# Fitting a helical minibinder to a Tobe domain protein

The surface to be covered lies on a Tobe domain protein from Sulfurihydrogenibium. It combines hydrophobic side chains, many on strands, with loops that carry several acidic residues and a lysine. A 63-residue minibinder meets it with its second and third helices.

Target sequence: MNTIQAYVVSVEFTDTISQVKLSTELGDFYCIVLENPNTVDYLKVGKSVKLIFKENDFIFSKEKIFKINTFEGEIKSITFGEIFSAINFQAKNYQFSAILSKYEAEDFKVDDKIYIYIKPTNIILEV

Starting binder: MTIEEIEEKIREIYNNSETSPEEIRELVEEIRKEAKGNSELYKDLYGAAIDAYISGRAEELLK

Predicted complex (target, then binder):
């Protein structure tokens, strides 16, 4: 389980679904939630929340590709398995654990500087 | 509500694009209650509900 501390900057919403903009130490993130600020307090502007991700929610690249939900990190360790590789990386004050296929991981090495992307629909907010 | 009942309700969202906003709000409240103190379960159930909503309403969401 990976987490980032955040606060709510803005919310665009319908009756059921919201797109939330969050400010974090790693930059701004967008996520999708099935609630709106009229029915839950944690979606009001300025509220503190956590972004939560699974180890397989990360997409790595050597160059900046994505316009949103992207940040820089540095690979600290790699464990190569037969199918998956485990990568630990650091971004500012955060340490993250990632699981990649071995073919996704084969061109990365310890101390590489990388870009990470997380899809807006894969981010869950927790208070 | 049990985890199995929550999972059944999530399948209903996917299979029935007319699930009301109130029904979805009630489901989300049950997910939060059932997964209290368990972030992994919360991520799994809430994430599945998001996926079901988006998949079940793909054409509607593009209007």
């Amino acid at each position: 389980m990976n987490t980032i501390q955040a606060y709510v900057v803005s919310v665009e919403f319908t009756d059921t679904i919201s797109q939330v903009k969050l400010s974090t130490e790693l930059g701004d993130f967008y996520c999708i939630v099935l609630e709106n600020p009229n029915t839950v307090d944690y979606l009001k502007v300025g509220k503190s929340v956590k972004l939560i991700f699974k180890e397989n929610d990360f997409i790595f690249s050597k160059e900046k590709i994505f316009k949103i939900n992207t940040f820089e990190g540095e690979i600290k360790s790699i464990t190569f398995g037969e199918i998956f590789s485990a990568i630990n990386f650091q971004a500012k004050n955060y340490q993250f654990s990632a699981i990649l296929s071995k073919y996704e991981a084969e061109d990365f090495k310890v101390d590489d500087k990388i870009y990470i992307y997380i899809k807006p629909t894969n981010i869950i907010l927790e208070v | 509500m049990t985890i199995e009942e929550i999972e059944e309700k999530i399948r209903e969202i996917y299979n029935n694009s007319e699930t009301s906003p109130e029904e979805i709000r009630e489901l989300v409240e049950e997910i939060r209650k059932e997964a209290k103190g368990n972030s992994e379960l919360y991520k799994d159930l809430y994430g599945a509900a998001i996926d079901a909503y988006i998949s079940g309403r793909a054409e509607e969401l593009l209007k």

Every structure here is predicted, and every verdict on binding is computed from those structures, not measured. Each mutant is built on the working design, meaning the best one so far, and compared with it.

## Helix 2 and the start of helix 3

The first mutant combines I24V in helix 2 with S39D in helix 3, and its predicted affinity is far lower. Valine still rests against the target's Thr16 and Leu34, as isoleucine does. The binder's Ser39, however, hydrogen-bonds to target Glu126, and aspartate trades that bond for two negative charges close together. Repulsion is a plausible cause, but the two replacements are not tested separately.

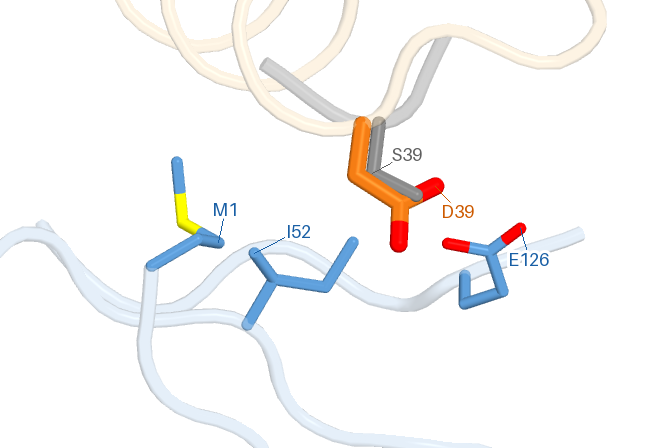
S39D near target Met1, Ile52 and Glu126, with the old side chain in gray, the new one in orange and target residues in blue. Only one of the repeated predictions is pictured each time, with dashes for its possible hydrogen bonds; the discussion ignores those that don't recur across predictions.

I24K, on its own, is predicted to impair binding severely. The original isoleucine sits against target Thr16 and Leu34, whereas the lysine mutant cannot be placed reliably on the target, so there are no new contacts to read. A charged side chain probably suits this largely nonpolar contact poorly.

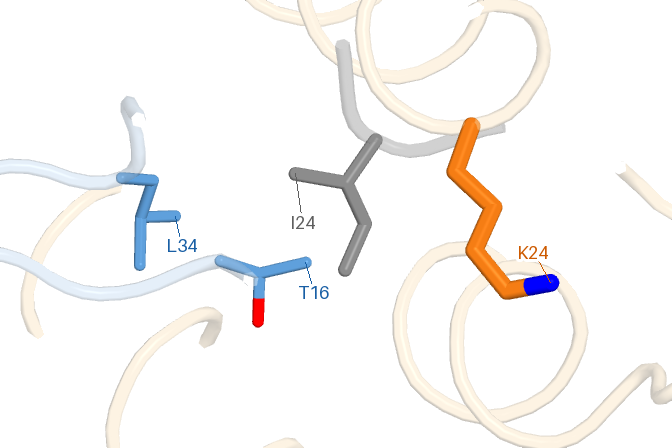
I24K beside target Thr16 and Leu34.

With P21N, also in helix 2, predicted affinity is lower. Proline touches target Asp15. Asparagine keeps that contact, reaches target Thr16 and hydrogen-bonds to its backbone, while the binder's Tyr53 gains a bond to the same threonine. These added contacts do not explain the decline, and the starting sequence remains the working design.

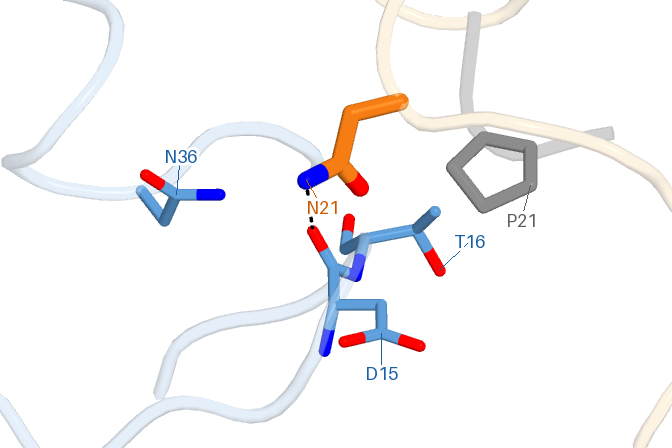
P21N with target Asp15, Thr16 and Asn36.

## Around binder positions 43 and 32

Pairing K43Y with K63Q is predicted to improve binding, and both replacements enter the working design. In helix 3, Lys43 lies against target Met1, Phe53, Lys54 and Ile124, forms a salt bridge with Asp57 and bonds to the backbone of Asn122. Tyrosine keeps those neighbors and the backbone bond, adds target Ile52, and meets Asp57 through a hydrogen bond. Binder position 63, in a loop, has no lasting contact either way. That makes the tyrosine the likelier contributor, although this pair cannot establish it.

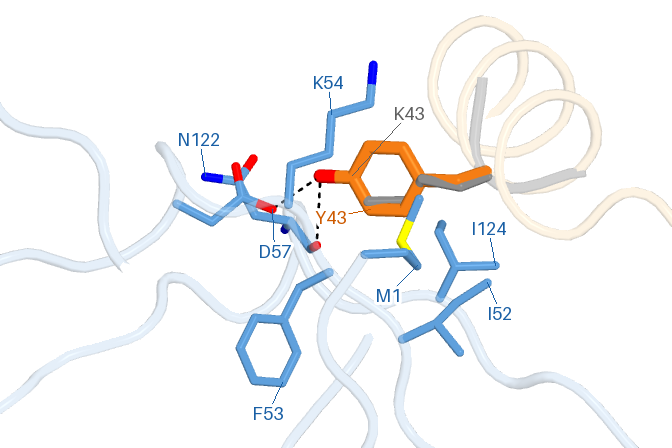
K43Y among target Met1, Ile52, Phe53, Lys54, Asp57, Asn122 and Ile124.

Y43F lowers predicted affinity. Phenylalanine retains the ring's packing partners, but it has no hydroxyl, and the hydrogen bonds to target Asp57 and the Asn122 backbone disappear. Since only one oxygen atom is removed, the comparison suggests that this site rewards a polar tip on the ring.

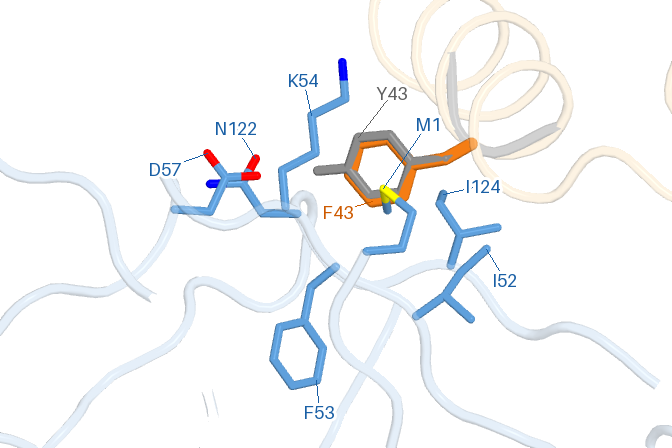
Y43F with target residues including Phe53, Asp57 and Asn122.

In helix 2, R32K leaves predicted binding about the same. Lysine forms the salt bridge to target Glu35 just as arginine does, and the binder's Tyr46 picks up a packing contact with that glutamate. Either positive side chain appears adequate in this setting. The working design keeps arginine.

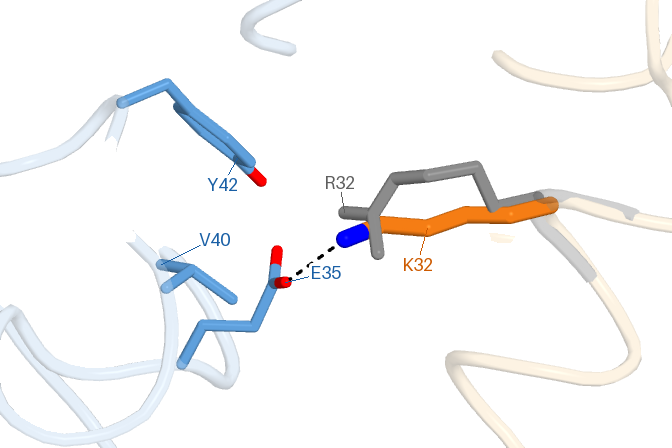
R32K near target Glu35, Val40 and Tyr42.

The next mutant carries R25A and Y43W, and is predicted to impair binding greatly. No dependable bound arrangement emerges for it. Alanine removes the helix 2 side chain that leans on target Thr39, while tryptophan puts a larger ring, without the hydroxyl, where tyrosine bonds to target Asp57. Lost packing, crowding or both could be responsible.

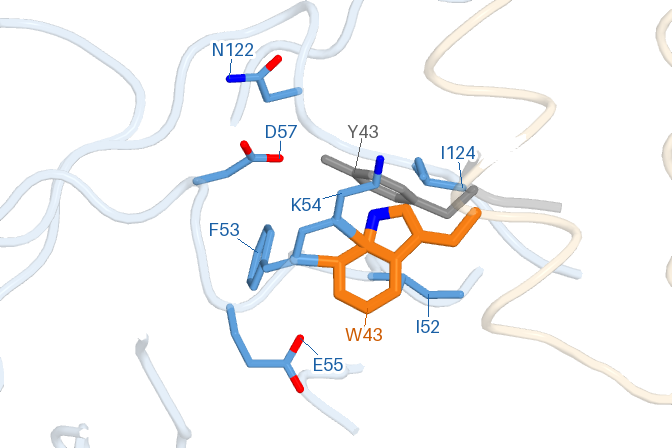
Y43W with target residues including Ile52, Lys54, Glu55 and Asp57.

For S39W, predicted affinity is much lower. Tryptophan gives up the serine's hydrogen bond to target Glu126 and settles against target Met1 and Lys54. Meanwhile, the binder's Glu40 and Tyr43 both lose touch with that methionine. The bulky ring seems to gain its contacts at its neighbors' expense. The Glu126 bond is also missing from the earlier aspartate mutant, which fits a real role for serine here.

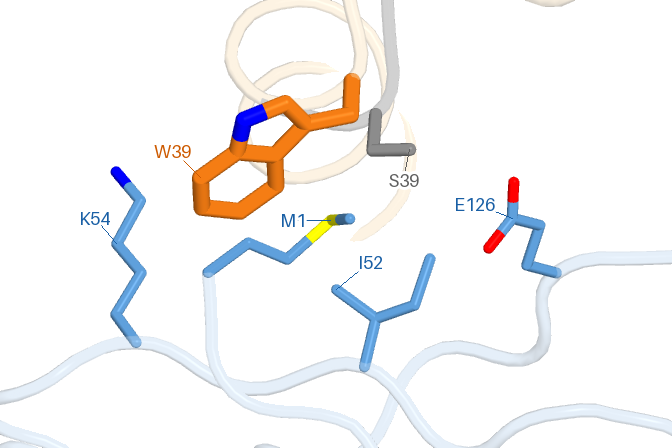
S39W among target Met1, Ile52, Lys54 and Glu126.

Y43I is predicted to impair binding sharply. Isoleucine still touches target Ile52, Lys54 and Ile124, but loses Met1, Phe53 and both of the tyrosine's hydrogen bonds. The changes spread along helix 3, where Ser39 no longer bonds to target Glu126 and Asp44 loses its salt bridge with target Lys54. A short, branched side chain apparently lacks both the reach and the polar end that lysine and tyrosine offer.

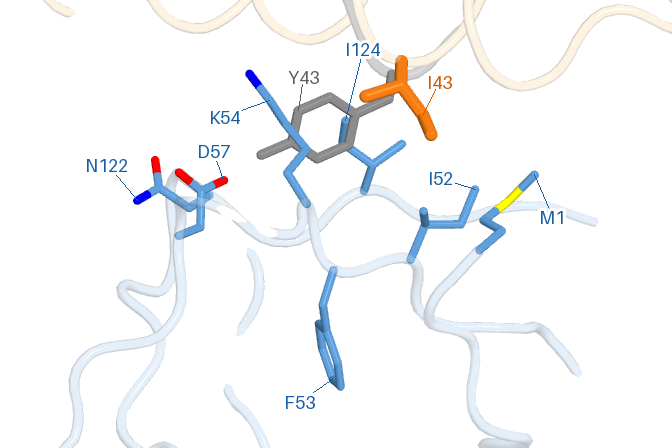
Y43I with target residues including Ile52, Lys54, Asp57 and Ile124.

## The patch around target Ile124 and Glu35

Y46M, further along helix 3, makes little difference to predicted affinity. Tyrosine contacts target Leu34 and Ile124 and hydrogen-bonds to Glu35 and the Leu34 backbone. Methionine keeps only the Ile124 contact, while the binder's Tyr42 gains one with target Glu126. The contacts leave it unclear why losing these bonds costs so little. Tyr46 stays in the working design.

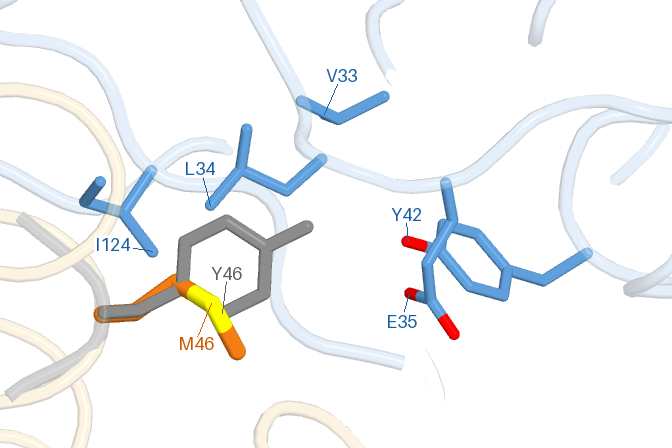
Y46M beside target Val33, Leu34, Glu35, Tyr42 and Ile124.

With Y42L in the binder, predicted affinity is higher, and the replacement is carried forward. Tyrosine at this position touches only target Ile124, whereas leucine also reaches Ile52 and Glu126. The binder's Arg32 now packs against the target's own Tyr42 and hydrogen-bonds to it and to the backbone of target Leu125. In exchange, binder Tyr43 loses its backbone bond to target Asn122, and binder Tyr46 its packing against target Leu34. The smaller side chain may fit the strands better and let both helices settle differently.

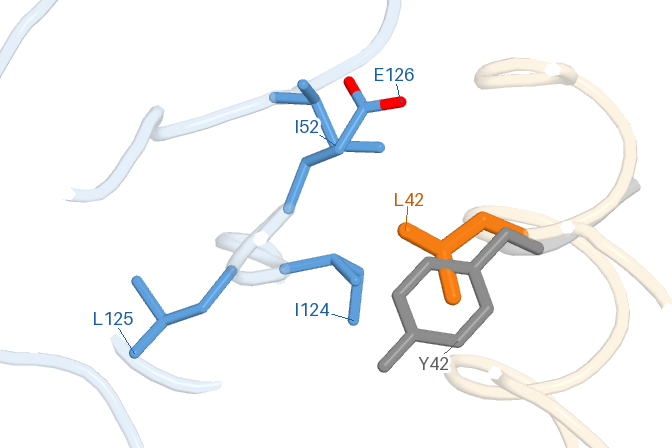
Y42L against target Ile52, Ile124, Leu125 and Glu126.

Adding E29Q and Y46M together leaves predicted binding essentially unchanged. Glu29 in helix 2 has no consistent partner, while glutamine hydrogen-bonds to target Tyr42. Methionine again holds on to target Ile124 and forfeits the tyrosine's hydrogen bonds, and binder Ile50 loses contact with target Val33. Gains and losses may cancel, or each may be small. Neither replacement is kept.

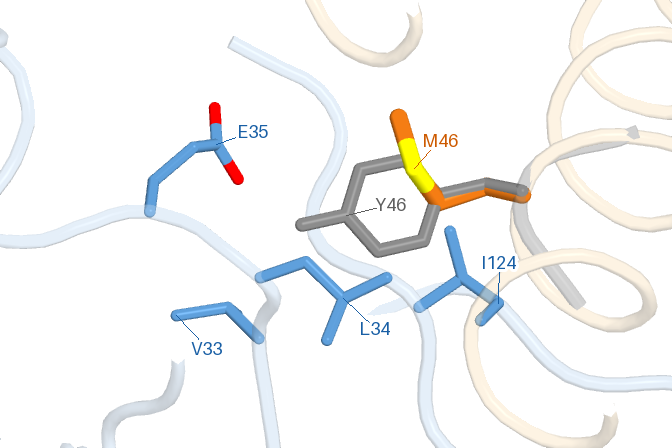
Y46M with target Val33, Leu34, Glu35 and Ile124.

## Polar side chains near target Tyr42 and Met1

When E29Q is combined with E40D, predicted affinity stays about level. The glutamine again bonds to target Tyr42, and binder Arg25 gains a salt bridge with target Asp15. In helix 3, Glu40 rests on target Met1, but the shorter aspartate only grazes Met1 and Lys54. The extra polar contacts bring no net benefit, perhaps because such groups are already well served by water.

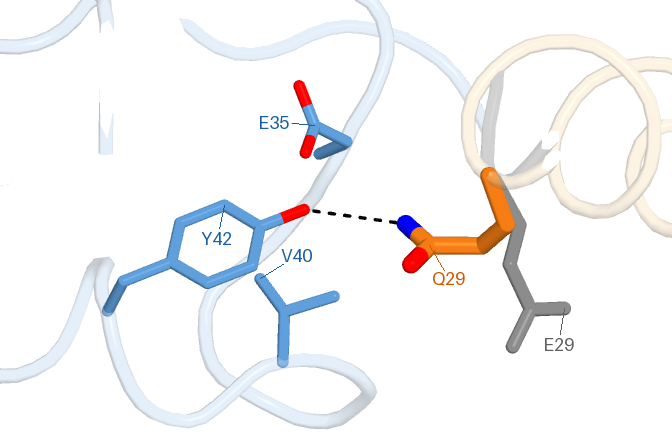
E29Q near target Glu35, Val40 and Tyr42.

E40D alone, made on the same working design, has no clear effect on predicted binding. Its contact with target Met1 dwindles to a light touch, so the glutamate's packing seems to contribute little. Read with the previous mutant, this suggests that E29Q is close to neutral too. The binder keeps both glutamates.

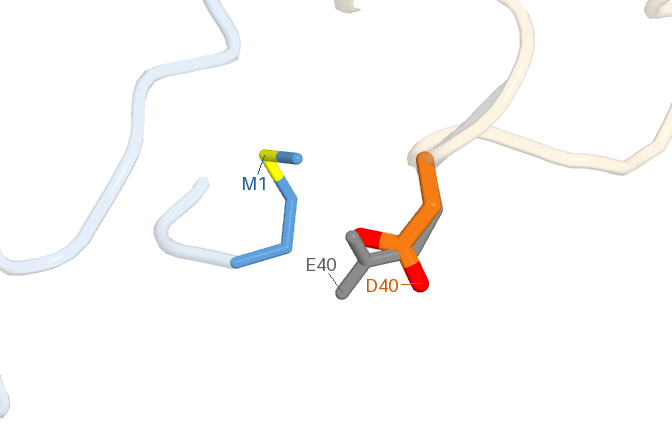
E40D beside target Met1.

## Packing around target Leu34

V28A with Y46F is predicted to impair binding. In helix 2, alanine still touches target Leu34 and Glu35, though it offers less surface than valine. Phenylalanine lies against target Val33, Leu34, Glu35 and Ile124 but cannot make the tyrosine's hydrogen bonds. Among other shifts, binder Arg32 loses target Val127, and binder Ile50 loses target Val33. Because methionine at position 46 sheds the same bonds at little cost, their loss alone is an unconvincing explanation. Thinner packing at position 28 could matter, but neither replacement is isolated.

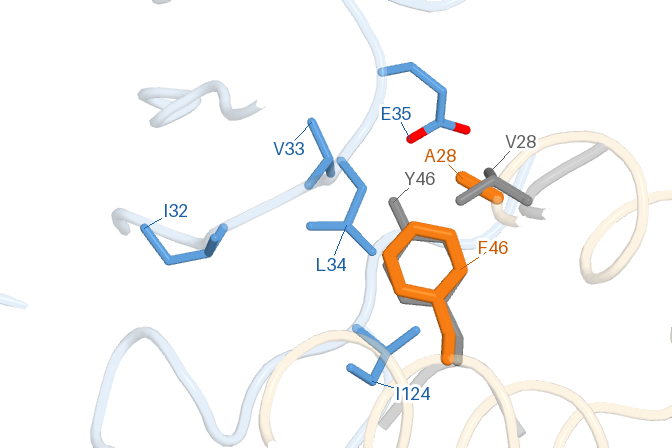
Y46F and V28A with target Ile32, Val33, Leu34, Glu35 and Ile124.

I50L, in helix 3, gives about the same predicted affinity. Isoleucine covers target Val33 and Leu34, while leucine covers Ile32 and Leu34. One hydrophobic contact appears to substitute for another, and the working design retains isoleucine.

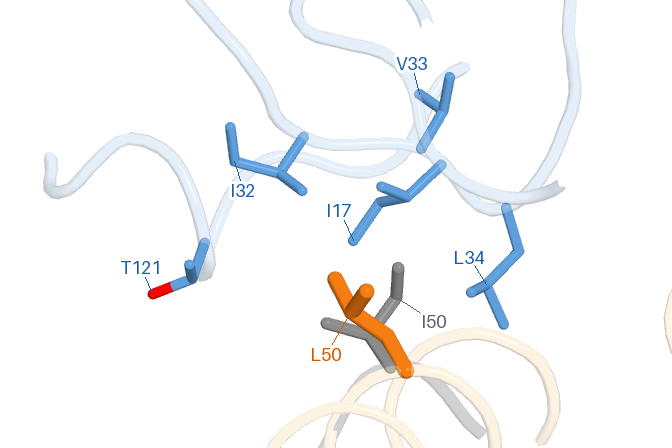
I50L among target Ile17, Ile32, Val33, Leu34 and Thr121.

## The whole interface

The best design carries K43Y, K63Q and Y42L. Its predicted affinity is far higher than that of the starting binder, and its interface is modelled with confidence.

Final binder: MTIEEIEEKIREIYNNSETSPEEIRELVEEIRKEAKGNSELLYDLYGAAIDAYISGRAEELLQ

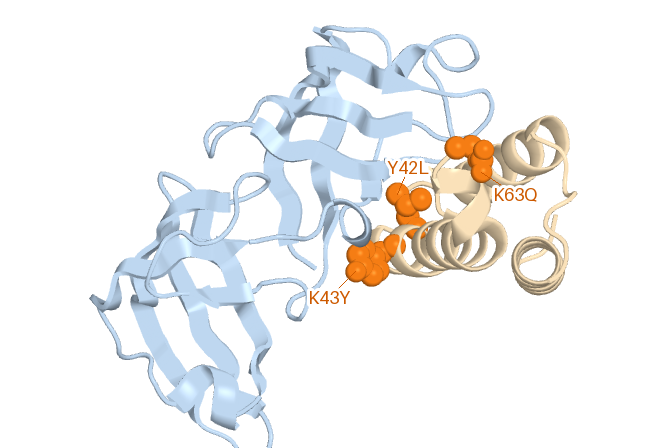
The final complex, with the target in pale blue, the binder in pale orange and the side chains that differ from the start as orange spheres.

The predictions favor a binder anchored by helix 3. At position 43 they prefer tyrosine, whose ring packs among target Met1, Ile52, Phe53, Lys54 and Ile124 while its hydroxyl reaches Asp57. Beside it, they favor leucine over tyrosine at position 42, and a small hydrogen-bonding serine at 39, facing target Glu126. Binder position 46 accepts tyrosine or methionine, 50 takes isoleucine or leucine, and 40 takes either acidic residue.

On helix 2, the favored pattern is proline at 21, hydrophobic Ile24 and Val28 against target Leu34, and a positive side chain at 32 for target Glu35, although the case for Val28 rests on a double mutant. The predictions argue against lysine at binder position 24, asparagine at 21, a bulky ring or possibly an acid at 39, and purely nonpolar side chains at 43.